The target is a bacterial phosphoribosyl-ATP pyrophosphatase, an enzyme of histidine biosynthesis. The site is a largely helical surface bordered by a short loop, where exposed tyrosines lie among acidic and basic side chains.

Target sequence: MTEPLDPLMRLMQTLAERAETRPSGSYTTKLMEGGAAKIGQKVREEAEELIEAALETGDTGRAHFVYEAADLVYHTLVLLAWKGVDLTEVAAELARREGTSGLVEKASRKTNHNSSEK

The starting design is a helical minibinder of 64 residues: MSEEQRRRRKRELIAALAAARRAGSRELLEMAAQLWLIVHLGASDEDDRRYERIMEEFARKLAQ

Co-folded model of the target and the binder:
């Protein structure tokens, strides 16, 4: 049995398809047609809503926070799709930063050549 | 969908999520997720009618 697709990867796949198909009447299409300016405006708005929701209490406040977090992620993925950048590129960059910096630094220091350094 | 309708539906989605979480109901949580997907990805009149049907069923189940 194959594992189910990661929800973020499934959403990213759908948004990448929507950047191409742009079905009329879809909110996602309106964002894509507005480009970076429109999508960026929504990213800023959702980030502000998320921060405000973080200060809210109770079950309603927590639901609002989760909703805004999901909406911020959604709009960020729309911007990626508009730009033509896949989420795997972002994940690969983060993995490179985490693993490569440690391994590269250690490997770079394993030999000590004196002639030009001194 | 107009900006006014989008704002109204956003309030509905947040309320549905809160109610589903309070109820501890996986079914209601899944319905809230379907509503969210329709709002963000739906494109057709059928999608809009599906939103209204799910909202009605959600309210009915919550009232049980």
């Amino acid at each position: 049995m194959t594992e189910p697709l990661d929800p973020l990867m499934r959403l990213m796949q759908t948004l990448a398809e929507r950047a191409e198909t742009r079905p009329s009447g879809s909110y996602t299409t309106k964002l894509m047609e507005g480009g970076a300016a429109k999508i960026g405006q929504k990213v800023r708005e959702e980030a502000e809503e998320l921060i405000e929701a973080a200060l809210e209490t109770g079950d309603t406040g927590r639901a609002h926070f989760v909703y805004e977090a999901a909406d911020l992620v959604y709009h960020t993925l729309v911007l990626l799709a508009w730009k033509g950048v896949d989420l795997t590129e972002v994940a690969a960059e983060l993995a490179r930063r985490e693993g490569t910096s440690g391994l590269v630094e250690k490997a770079s220091r394993k030999t000590n050549h004196n002639s030009s350094e001194k | 969908m107009s900006e006014e309708q989008r704002r109204r539906r956003k309030r509905e989605l947040i309320a549905a999520l809160a109610a589903a979480r309070r109820a501890g109901s996986r079914e209601l949580l899944e319905m809230a997720a379907q509503l969210w997907l329709i709002v963000h990805l739906g494109a057709s009149d059928e999608d809009d009618r599906r939103y209204e049907r799910i909202m009605e069923e959600f309210a009915r189940k919550l009232a049980q």

All structures are modeled, and the effects on binding are computed estimates that no experiment has tested. Each round alters the template, meaning the best design so far. Substituted residues always belong to the binder.

## Round 1: H40L

In the binder's second helix, H40 packs against target Y27 and Y74 and hydrogen-bonds to D71 and, through a backbone contact, T28. H40L is predicted to impair binding. Leucine keeps the tyrosine and T28 contacts but cannot hydrogen-bond to D71, which probably leaves that carboxylate poorly compensated.

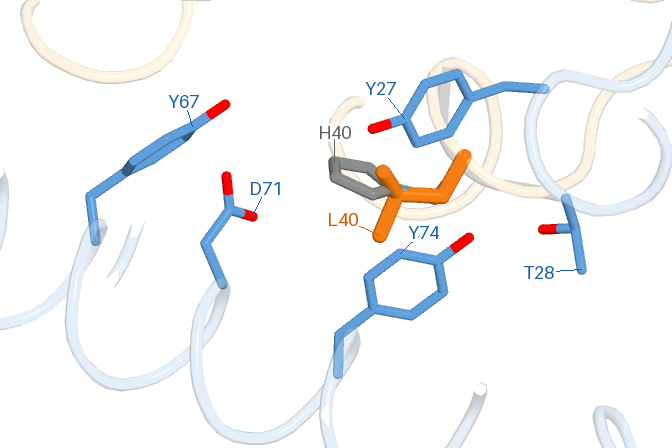
H40L beside target Y27, T28, D71 and Y74, with the old side chain gray, the new one orange and target residues blue. Throughout, dashed lines are the polar contacts of just the one model drawn; the description keeps to bonds found in a majority of the models.

## Round 2: I14A and A18S

Both substitutions lie in the first helix, where I14 rests on target H64 and Y67, and A18 only grazes T60 and A63. The variant is far inferior by the score, and its position on the target cannot be modeled reliably. Losing isoleucine's nonpolar bulk is a plausible cause, but the two effects cannot be separated.

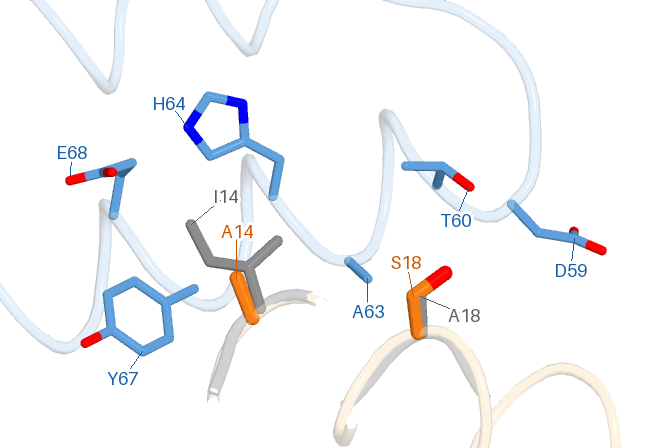
I14A and A18S, overlaid on the template's pose, near target T60, A63, H64 and Y67.

## Round 3: A43N

A43, in the loop after the second helix, lies against P23 and S26 of the target's loop. A43N is predicted to bind much more weakly. Asparagine touches the same residues, so the contacts do not explain the loss, although a larger polar group may fit poorly here.

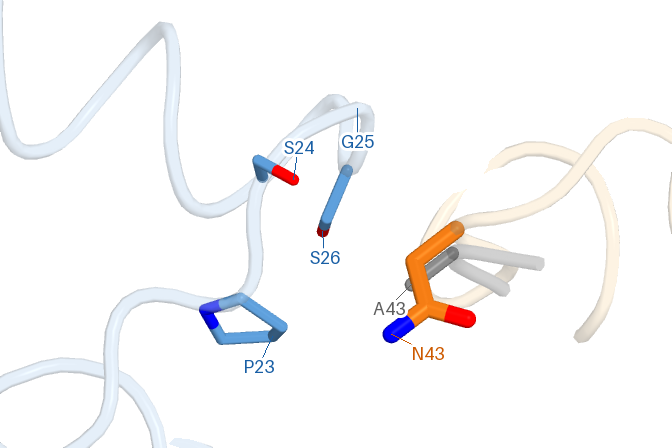
A43N beside the target loop from P23 to S26.

## Round 4: H40K

H40K replaces the histidine that contacts target Y27, T28, D71 and Y74. It is predicted to improve binding and becomes the template. Lysine retains the tyrosine packing and T28 bonding while forming a salt bridge with D71. Its methylene chain and charged tip appear to serve both the aromatic and acidic parts of this patch, whereas leucine serves only the former.

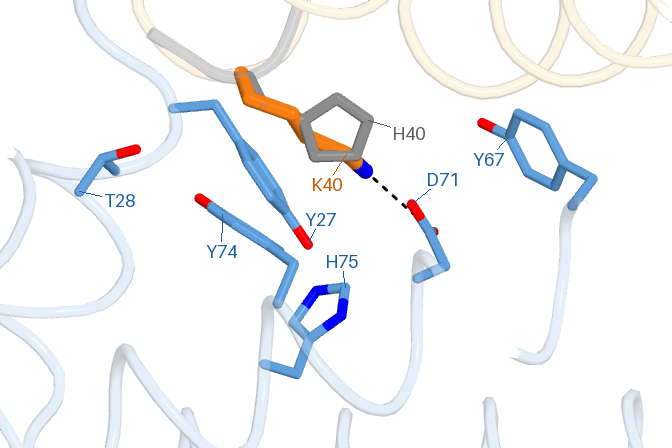
H40K among target Y27, T28, D71 and Y74.

## Round 5: K10Q

K10, in the first helix, packs on target Y67 and forms salt bridges with E46, E49 and E68. Its substitution by glutamine is predicted to impair binding severely. Q10 still touches Y67 and hydrogen-bonds to E49 and E68, but a neutral amide is evidently a poor replacement for a cation among these carboxylates.

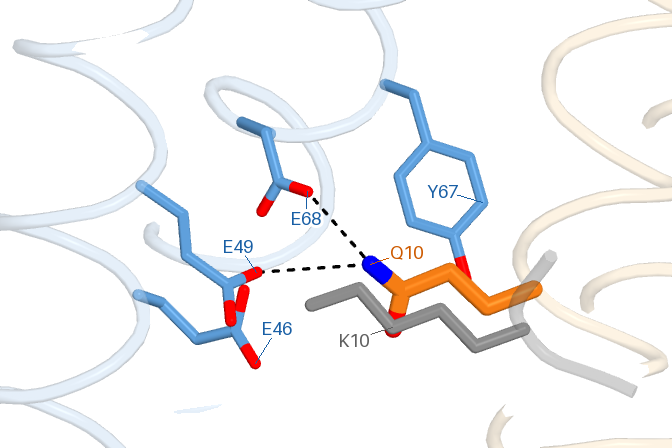
K10Q near target E46, E49, Y67 and E68.

## Round 6: K10Y

K10Y places an aromatic ring where lysine meets target Y67 and the glutamate cluster. By the score, it is greatly inferior. Tyrosine packs on Y67 and hydrogen-bonds to E68, yet the salt bridges are gone, again pointing to a need for positive charge.

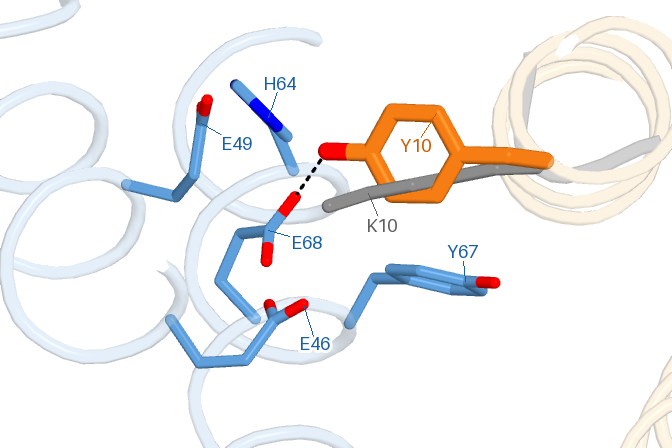
K10Y near target E46, E49, Y67 and E68.

## Round 7: L41D

At the end of the second helix, L41 packs against target T14 and R18 and makes a backbone hydrogen bond with R18. L41D is predicted to bind far more weakly. Aspartate gains a salt bridge with R18 but loses T14 and the backbone bond, while binder A43 loses target P23. The ion pair apparently cannot make up for leucine's fit.

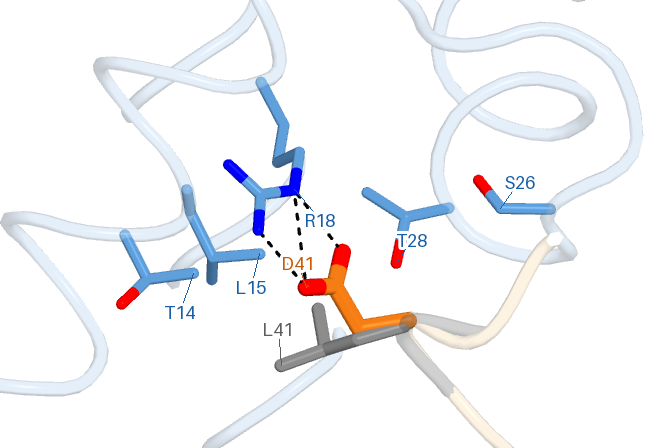
L41D beside target T14 and R18.

## Round 8: W36Y

W36, in the second helix, packs on target Y67 and Y74 and hydrogen-bonds to D71. W36Y is predicted to bind more tightly and is carried forward alongside K40. Tyrosine keeps Y67 and the D71 bond, though it loses Y74. The contacts do not account for the gain; perhaps the phenol suits D71 better than the bulkier indole does.

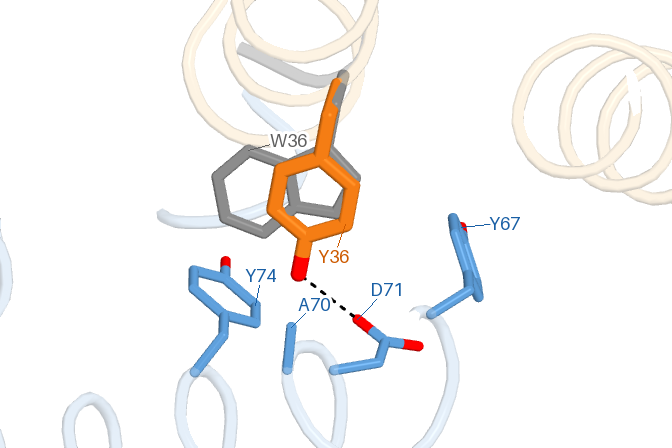
W36Y among target Y67, D71 and Y74.

## Round 9: K10Q

K10Q is now made in the template containing Y36, where K10 pairs with target E49 and E68 and touches Y67. The substitution is predicted to impair binding here too. Glutamine retains only the Y67 contact, consistent with charge mattering in both backgrounds.

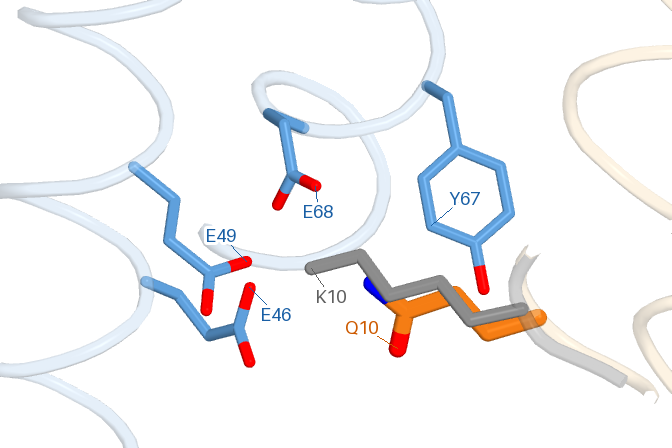
K10Q near target E49, Y67 and E68.

## Round 10: L17Q

L17 packs from the first helix onto target A63 and Y67. The L17Q variant is inferior by the score. Glutamine makes only marginal contact with either residue, probably because its amide is ill suited to a nonpolar surface.

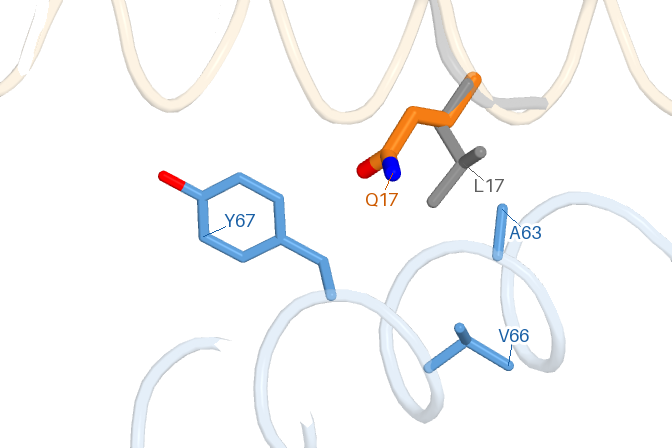
L17Q facing target A63, V66 and Y67.

## Round 11: K40L

K40L replaces the lysine that pairs with target D71, packs on Y27 and Y74, and makes backbone hydrogen bonds with S26 and T28. It is predicted to impair binding sharply. Leucine keeps Y74 and some bonding to T28, but loses D71, S26 and Y27. As in round 1, the lack of a polar partner for D71 is a likely cause.

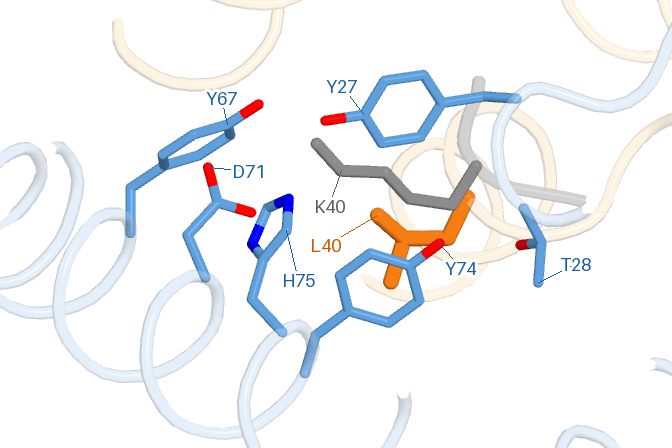
K40L among target Y27, T28, D71 and Y74.

## Round 12: R21M and A32V

R21, in the first helix, touches target A63 and lies near the like-charged R62, while A32, in the second, has no persistent target contact. Together, R21M and A32V are superior by the score, and both enter the template. Methionine packs on R62 and A63, valine remains off the interface, and binder Y36 gains contact with target Y74. Relief of charge repulsion is a plausible reason, but neither substitution is tested alone.

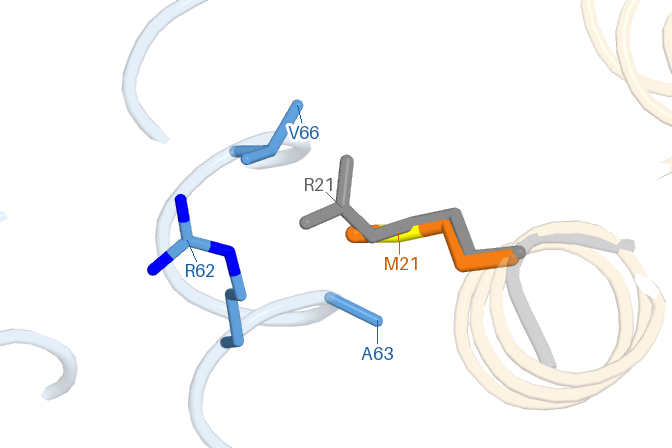
R21M beside target R62, A63 and V66.

## Round 13: L41I

In this template, L41 packs on target R18 and shares a backbone hydrogen bond with it. L41I is predicted to bind more weakly. Isoleucine keeps both interactions and adds T14, but binder Y36 loses target Y74, and binder K40 loses its bond to S26. Branching near the backbone may disturb these neighbors, suggesting that shape matters as well as hydrophobicity.

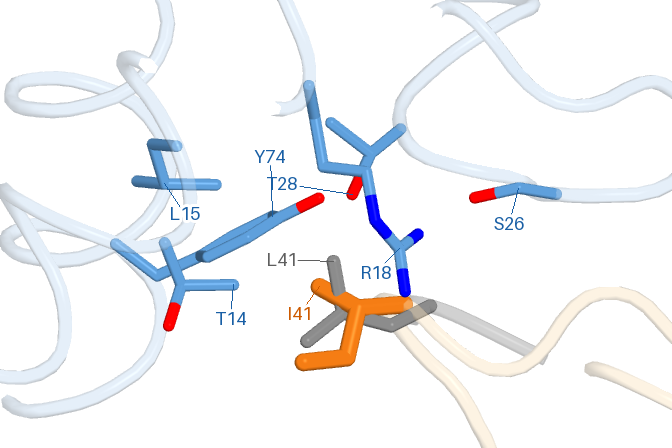
L41I near target T14, R18, S26 and Y74.

## Round 14: L17I

L17I alters the leucine now resting on target A63, V66 and Y67. Predicted binding is essentially unchanged, and the template keeps leucine. Isoleucine loses V66 but retains A63 and Y67. Given the glutamine result, nonpolar character seems more important here than exact shape.

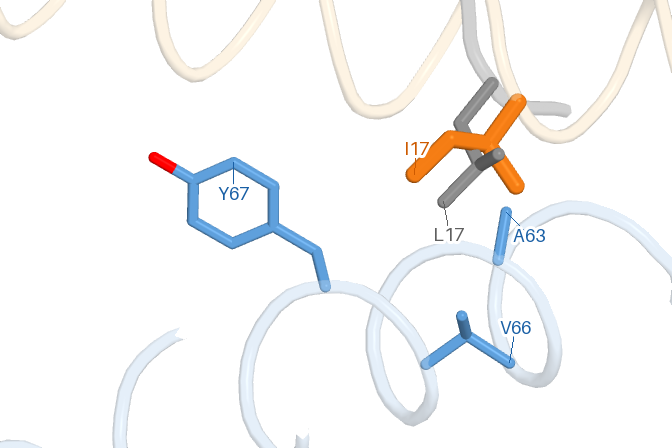
L17I facing target A63, V66 and Y67.

## Round 15: K61R

K61, in the third helix, makes no lasting contact with the target. K61R is equivalent by the score and is not adopted. Arginine also stays off the interface and preserves the charge, which probably explains the tolerance.

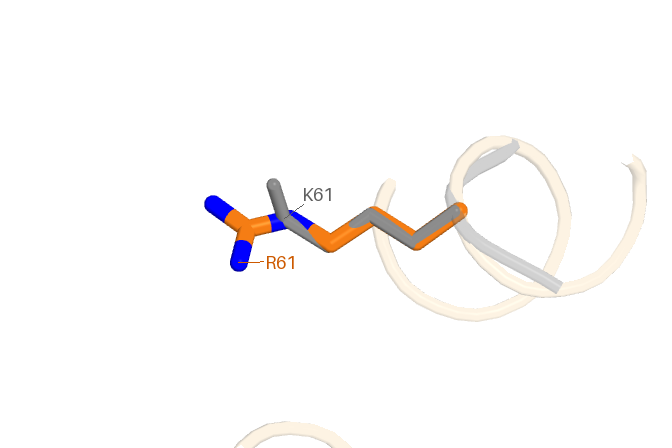
K61R, with no target residue near enough to be drawn.

## Round 16: Y36W

Y36W restores tryptophan where tyrosine packs on target Y67 and Y74 and hydrogen-bonds to D71. The reversion is predicted to impair binding. Tryptophan has the same partners, and binder K10 even regains target E46, so the contacts offer no explanation. The preference for tyrosine nevertheless agrees with round 8.

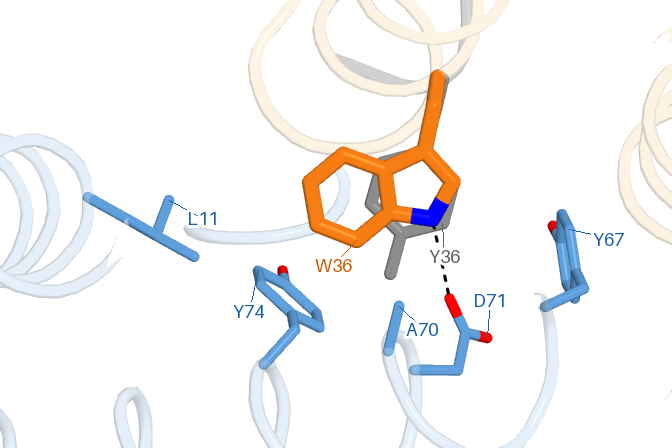
Y36W among target Y67, D71 and Y74.

## Round 17: R6Q

Near the start of the first helix, R6 packs on target Y27. R6Q is predicted to bind about as tightly as the template, which is retained. Glutamine also packs on Y27, suggesting that this contact does not require a charge.

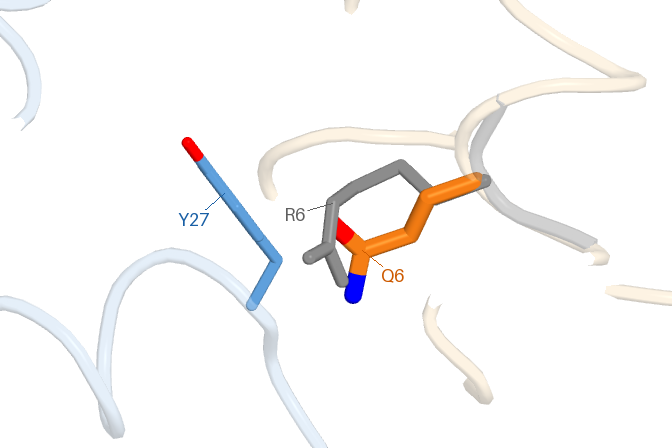
R6Q beside target Y27.

## The final design and the target's preferences

The best design is the template from round 12, carrying R21M, A32V, W36Y and H40K. It is predicted to bind much more tightly than the starting design, and its interface is modeled with confidence.

Final sequence: MSEEQRRRRKRELIAALAAAMRAGSRELLEMVAQLYLIVKLGASDEDDRRYERIMEEFARKLAQ

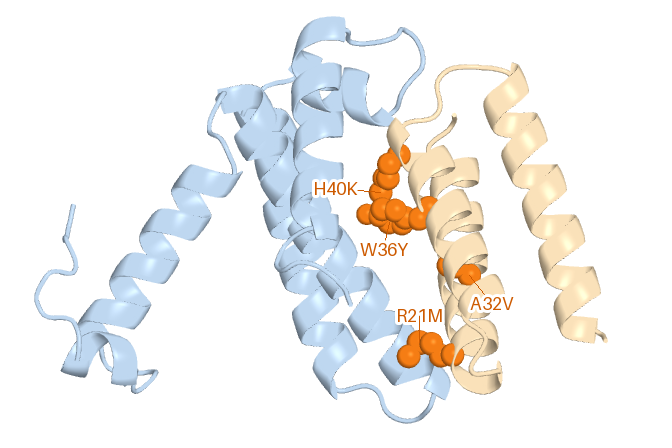
The final complex, with the target pale blue, the binder pale orange and the side chains that differ from the start as orange spheres.

The predictions favor positive charge facing the target's acidic residues: lysine at binder position 10 for E49 and E68, and at position 40 for D71. Between these lysines, target Y67 supports binder L13, I14, L17 and Y36. Position 17 favors leucine or isoleucine, and position 36 favors tyrosine over tryptophan. At the edge of the site, the models prefer leucine at position 41 against target R18, and alanine at position 43 against the target's loop. Methionine at position 21, beside target R62, is supported only in combination with V32, while positions 6 and 61 tolerate the substitutions tried.

The predictions argue against neutral replacements for either interface lysine, glutamine at 17, aspartate or isoleucine at 41, asparagine at 43, and the combination of I14A with A18S.